The starting design was a 66-residue minibinder against a glycosyl hydrolase family 95 catalytic domain-containing protein from Bacteroidota. All structures and binding outcomes here were predicted computationally, not measured.

Target sequence: SLNDRGNKTTGWSMAWKISLWARLYDSSNAYEALSNLVNYIDPHVKADNRGGLYRNLLNALPFQIDGNFGATAGIAEMLLQSHNGNIHLLPALPPTWKEGSIKGLKARGGFTMDMEWKEGKMTVANITSPYEQTIEIVYNNQIKKTHFNAGERKKISF

Starting binder: HPEEFEMKIDPKRGVVRFERRGFSLKIKSDPGDLELTAALALILPAAKYGNPEIIELFLDILQQQQ

This is the structural model for those sequences.
Amino acid sequence: SLNDRGNKTTGWSMAWKISLWARLYDSSNAYEALSNLVNYIDPHVKADNRGGLYRNLLNALPFQIDGNFGATAGIAEMLLQSHNGNIHLLPALPPTWKEGSIKGLKARGGFTMDMEWKEGKMTVANITSPYEQTIEIVYNNQIKKTHFNAGERKKISF
Amino acid sequence: HPEEFEMKIDPKRGVVRFERRGFSLKIKSDPGDLELTAALALILPAAKYGNPEIIELFLDILQQQQ
């Protein structure tokens, strides 16, 4: 049989695609890349859309730890990006993620992010800064230059 | 080990919820959105039944990816 050298490398490559699409603000392709990675890890996931599949993920899935790390990082990139010197909220939120929340997510500069969304739109954003600093906060093509005092928590509205 | 961690998956309602001290994530999508539910449930085998070191690793990734 064939050597499986590419299997480990393929998992990393597929996981990186999630982050790449998220950084292009392409939620549909980011979500598709996530779906492809999940199918690569366990091809039965798509074939069994019944109520028993999710318990089987706990017990029967072959597990690739590097693919799971990449998926986790990709999901974080879909919800928050801070690598460009700003904080971009929900930059690649998939339309099918109708509502949700994430609390305690870290951004560069030491910021902590608490966000909620409903109907594909952000409803709550609270940002805490450990230091006195100013940052541009971006959401839905709108930019707010925001000053924080040390330890300050601010509710950000768009 | 499980005292610091809670994850709930409800595929019929399309809801995934993960909670740990200092971090929480909840996503609701269409019922039967297999890709979302499967993606988040893949964290569970790494964390299932008494392997808190893997939970810490996933949380570190989420909190340090920035």

The binder's third strand paired with a target strand, with backbone hydrogen bonds from binder S24, K26 and K28 to target K103, S101, E99 and K98. Its first helix lay across target Y31, L34, Y54, L58 and W97. Each design below was compared with the parent sequence, the best so far, initially this one. Mutations always refer to the binder.

## Design 1: I27R

I27R was expected to reduce affinity sharply. The isoleucine, on the pairing strand, had rested against target W97 and W117, and with arginine no reliable pose emerged. Burying a charge between those rings was probably too costly.

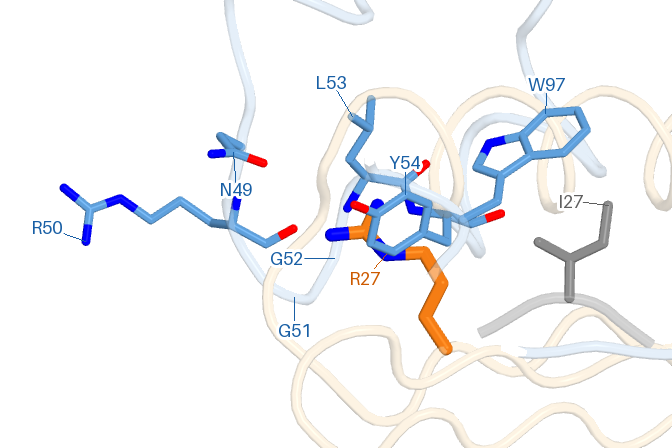
I27R laid onto the parent's pose near target Y54 and W97, with the old side chain gray, the new one orange and target residues blue. Throughout, dashed lines are the polar contacts of just the one model drawn; the text counts only contacts that most of the models share.

## Design 2: L25S/A38D

A large loss of affinity was predicted for L25S/A38D. L25 on the pairing strand had touched target I102, and A38 in the first helix had touched target V45. The variant had no dependable pose. Both mutations put polar groups at greasy contacts, so either could have been responsible.

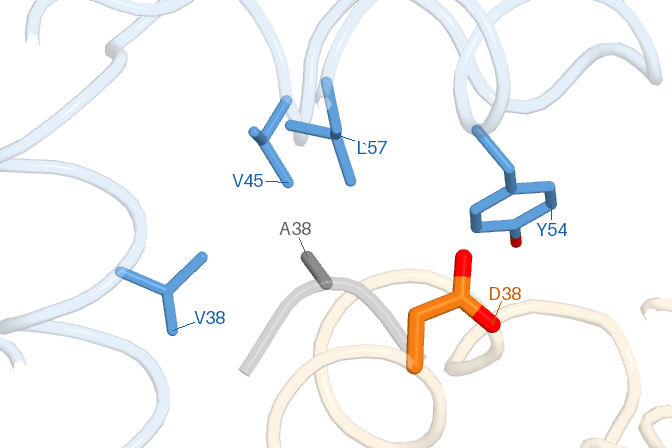
A38D laid onto the parent's pose beside target V38, V45, Y54 and L57.

## Design 3: F23Q/K28P

F23Q/K28P was expected to bind far more weakly, and its placement was uncertain. Binder F23 had packed against target I102, while K28 had made backbone bonds to target K98 and E99. Glutamine removed an aromatic surface and proline a backbone NH, each a plausible way to undermine the paired strand.

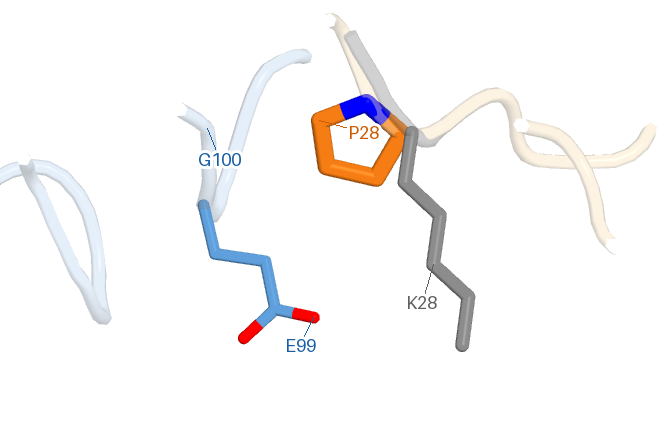
K28P beside target E99 and G100.

## Design 4: S29E

Predicted affinity fell with S29E. Glutamate, like serine, met target W97 from the end of the pairing strand, but the binder shifted and its F58 reached target T72. A larger, charged group may have fitted poorly beside the tryptophan.

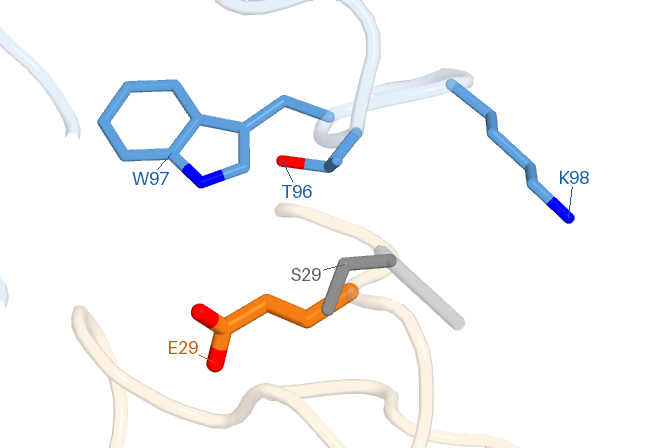
S29E with target T96, W97 and K98.

## Design 5: D33L

D33L left expected affinity essentially unchanged. The aspartate, in the loop before the first helix, had hydrogen-bonded to target Y31, whereas leucine found no lasting partner as the binder moved. That bond appeared dispensable in this parent sequence.

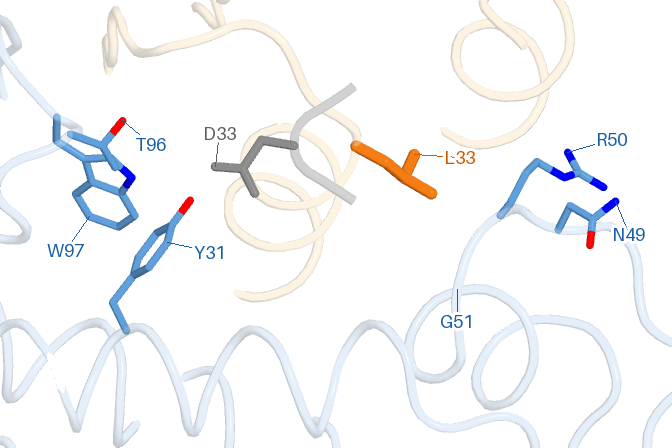
D33L near target Y31, T96 and W97.

## Design 6: F23N/L62R

F23N/L62R was expected to reduce affinity greatly, and no trustworthy pose was found. L62 in the second helix had made no steady target contact, while F23 had covered target I102. As in design 3, losing the phenylalanine was a likely cause, though neither design isolated it.

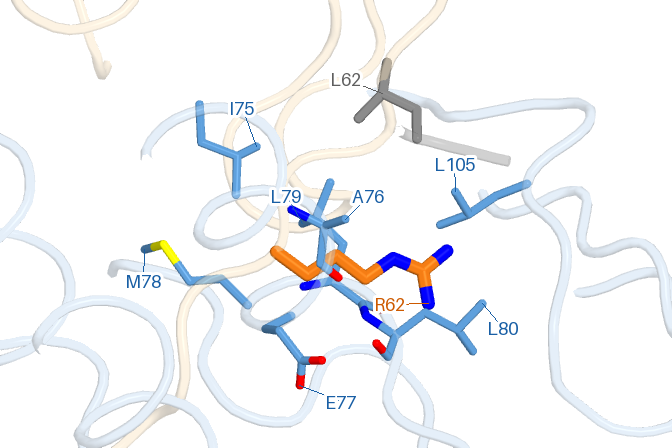
L62R laid onto the parent's pose near target A76, L79, L80 and L105.

## Design 7: I9M/Q66E

I9M/Q66E made no clear difference to predicted affinity. Position 9, on the first strand, gave up target Y54 and only grazed target N49. The previously free C-terminal residue brushed target R108, and binder P11 met target D48 in a shifted pose. These peripheral exchanges seemed to matter little.

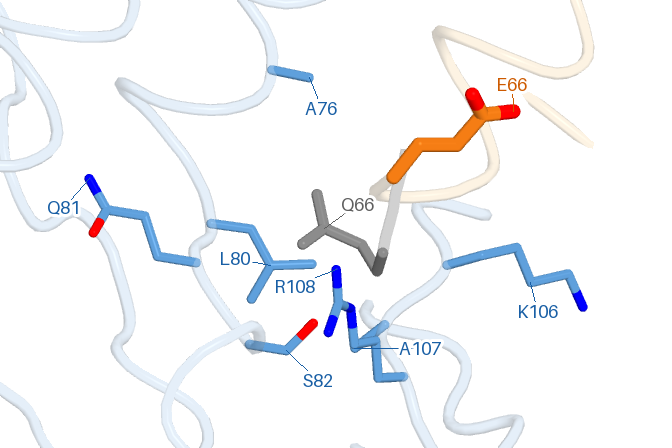
Q66E near target K106, A107 and R108.

## Design 8: L62Y

With L62Y, affinity was expected to hold steady. Unlike leucine, tyrosine reached target W12 and W16. The binder moved, bringing its L42, P45 and I54 against target A71, N68 and F69, respectively. The contacts did not explain why this extra packing earned nothing.

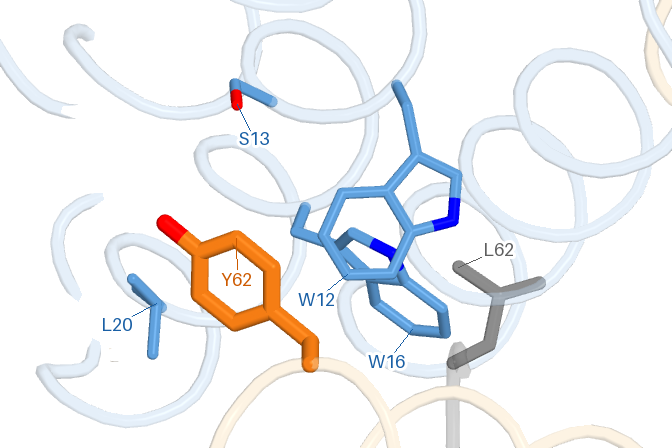
L62Y beside target W12 and W16, with the old binder laid onto the new pose.

## Design 9: A46V

A46V was also predicted to be neutral. Alanine in the first helix had lacked a regular partner, while valine met target N68 and F69. The second helix settled against target T72 and A73, perhaps exchanging one fit for an equivalent one.

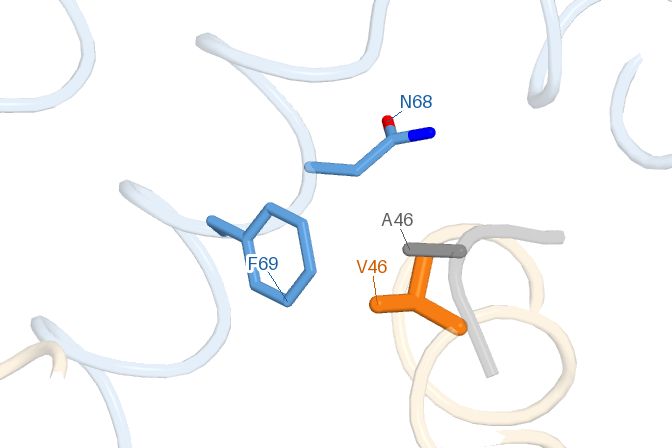
A46V with target N68 and F69, the old binder laid onto the new pose.

## Design 10: I27L/L62H

Expected affinity stayed level with I27L/L62H. Despite a shift in pose, leucine preserved the packing on target W97 and W117, and position 62 still had no stable contact. Alongside design 1, this suggested that position 27 needed hydrophobic character more than isoleucine's exact shape.

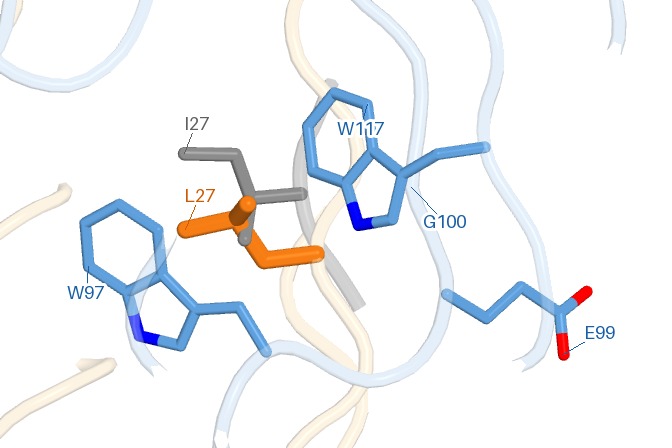
I27L against target W97 and W117.

## Design 11: L42Q

L42Q was expected to neither enhance nor reduce affinity. This first-helix position kept target I41 but lost target L61. The repositioned binder gained packing on target A47 and L57 and a backbone hydrogen bond from its Q66 to target R108, which may have compensated.

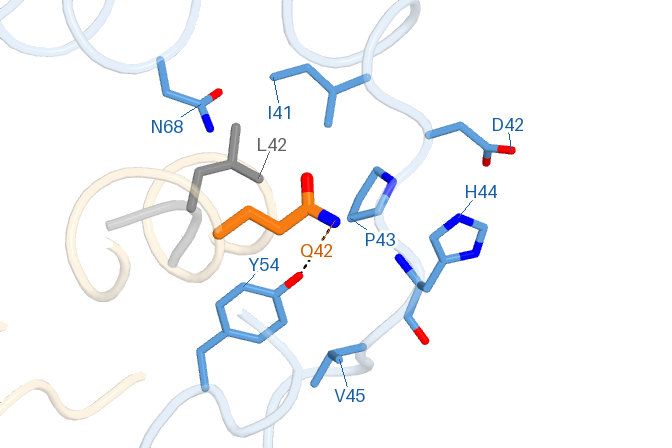
L42Q near target I41, V45 and Y54.

## Design 12: L40V/L44R

No real change in affinity was predicted for L40V/L44R, both in the first helix. Valine lost leucine's faint contact with target I75, and position 44 moved from target L58 to Y54, where arginine's long aliphatic stem could plausibly pack. Binder S29 also gained a hydrogen bond to the backbone of target T96.

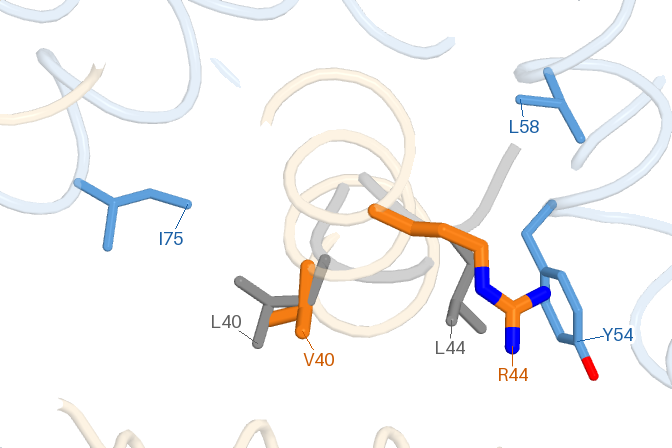
L40V/L44R with target Y54, L58 and I75.

## Design 13: K28L/L57D

K28L/L57D was expected to reduce affinity, and gave no convincing pose. Besides its backbone bonds, K28 had lain against target E99, an acidic neighbor better suited to lysine than leucine. Binder L57 had no steady target contact, but aspartate there might have destabilized the second helix. The two effects could not be separated.

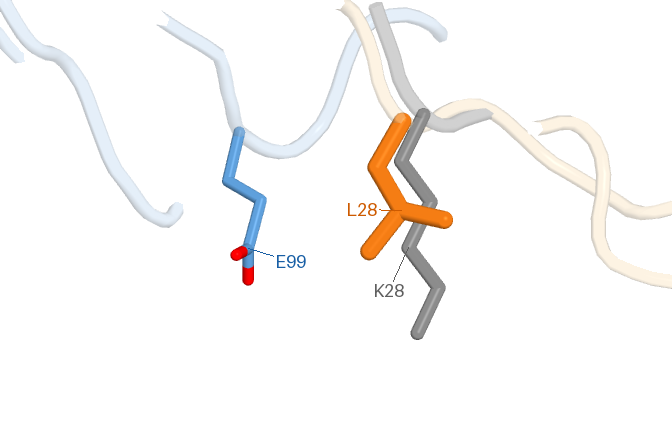
K28L beside target E99.

## Design 14: L25R/A46M

Modelled affinity dropped steeply with L25R/A46M, and the binder could not be placed reliably. A46 had not engaged the target, whereas L25 had packed on target I102. As in design 2, replacing that leucine with something polar was the likelier problem, although methionine could have contributed.

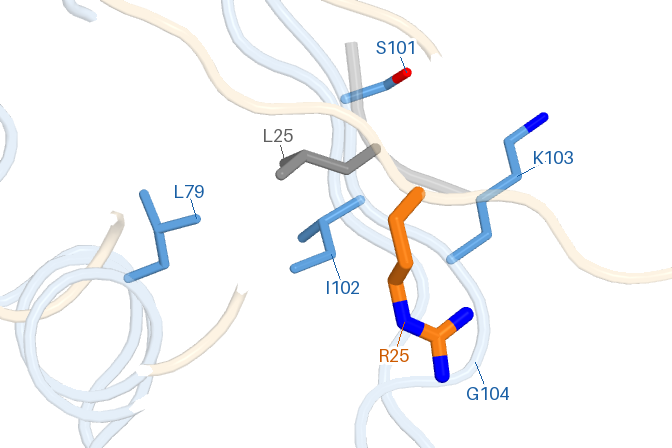
L25R laid onto the parent's pose near target L79 and I102.

## Design 15: K48Q

K48Q was expected to enhance affinity and became the new parent sequence. Lysine in the first helix had contacted target L58 and hydrogen-bonded to target N59. Glutamine instead lay against target L105, in a shifted pose. A neutral side chain may have been easier to seat beside that leucine and the positively charged target K106.

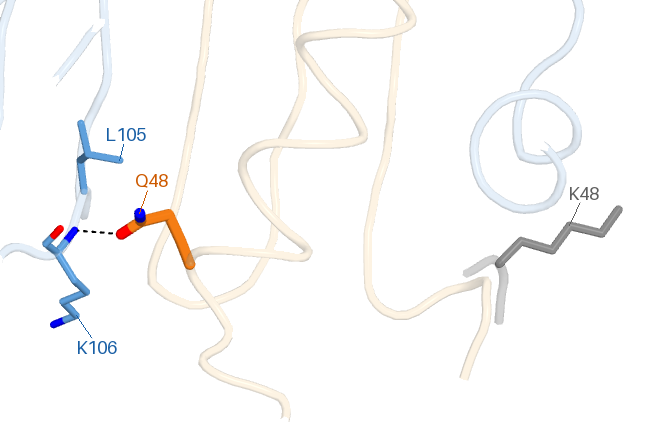
K48Q with target L105 and K106, the old binder laid onto the new pose.

## Design 16: L40Y/I43A

Added to K48Q, L40Y/I43A was expected to enhance affinity substantially, and both mutations were carried forward. In the parent sequence, L40 had touched target I75 and W97. Tyrosine kept these, added target L34, M78 and L79, and hydrogen-bonded to the backbone of I75. Its ring suited this hydrophobic pocket, while its hydroxyl found a polar partner.

One helical turn away, I43 had packed on target L57, L61 and I75, but alanine only skimmed I75. The smaller residue may have let the helix reposition to seat the tyrosine. Neither mutation was tested alone, so the gain belonged to the pair.

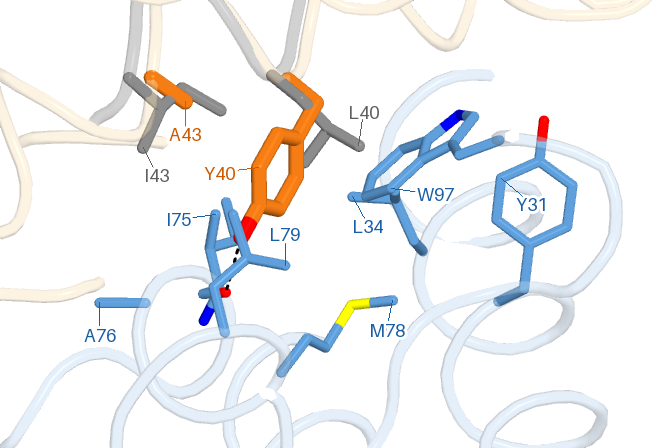
L40Y/I43A among target L34, I75, M78, L79 and W97.

## Design 17: E4D/D33K

E4D/D33K was expected to reduce affinity severely. Position 4, near the N-terminus, stayed clear of the target. D33 had by now been hydrogen-bonding to target Y31 and T96, and lysine merely grazed Y31. As the binder shifted, its L36 lost target L34, and its Y40 lost both target L79 and the bond to target I75. Since D33L had been tolerated earlier, either the aspartate mattered more in the new pose or lysine was especially disruptive. A role for E4D could not be excluded.

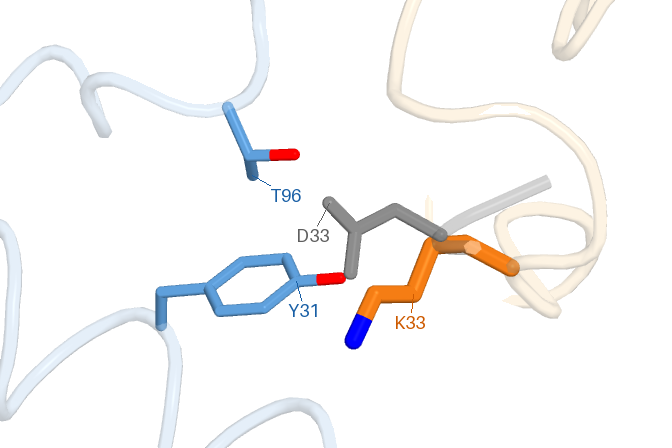
D33K beside target Y31 and T96.

## The final sequence

The best overall was design 16, carrying L40Y/I43A/K48Q. Its interface was modelled with confidence, and its expected affinity was far above that of the start.

Final binder: HPEEFEMKIDPKRGVVRFERRGFSLKIKSDPGDLELTAAYALALPAAQYGNPEIIELFLDILQQQQ

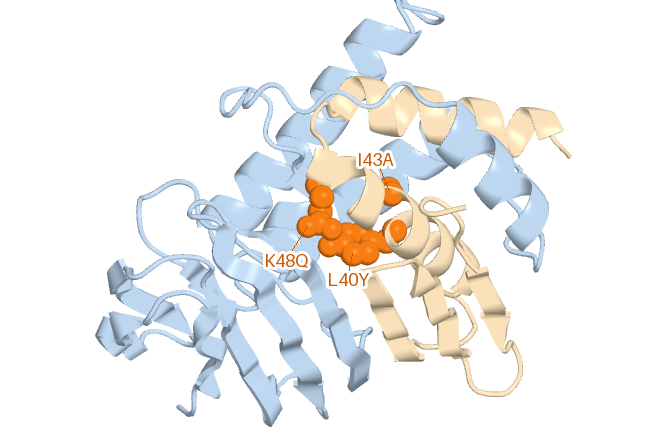
The final complex, with the target pale blue, the binder pale orange and the side chains changed from the start as orange spheres.

## What this target wants

The predictions favored a binder strand paired with target K98 to K103 through the backbone of binder positions 24, 26 and 28. Alongside it went hydrophobic side chains: F23 and L25 on target I102, and isoleucine or leucine at 27 on target W97 and W117. The best design also kept a small serine at 29 and lysine at 28.

On the first helix, they favored tyrosine at 40 in the pocket formed by target L34, I75, M78, L79 and W97, together with alanine at 43. Neutral glutamine at 48 suited target L105 and K106, reaching the latter's backbone in the final model. In that pose, binder D33 tied the preceding loop to target Y31 and T96.

The predictions argued against arginine at 27 and glutamate at 29. Polar residues at 23 or 25, aspartate at 38, proline or leucine at 28 and lysine at 33 also looked risky, though each was tested only with another mutation. Extra contacts from positions 46, 62 and 66 brought no predicted gain in affinity.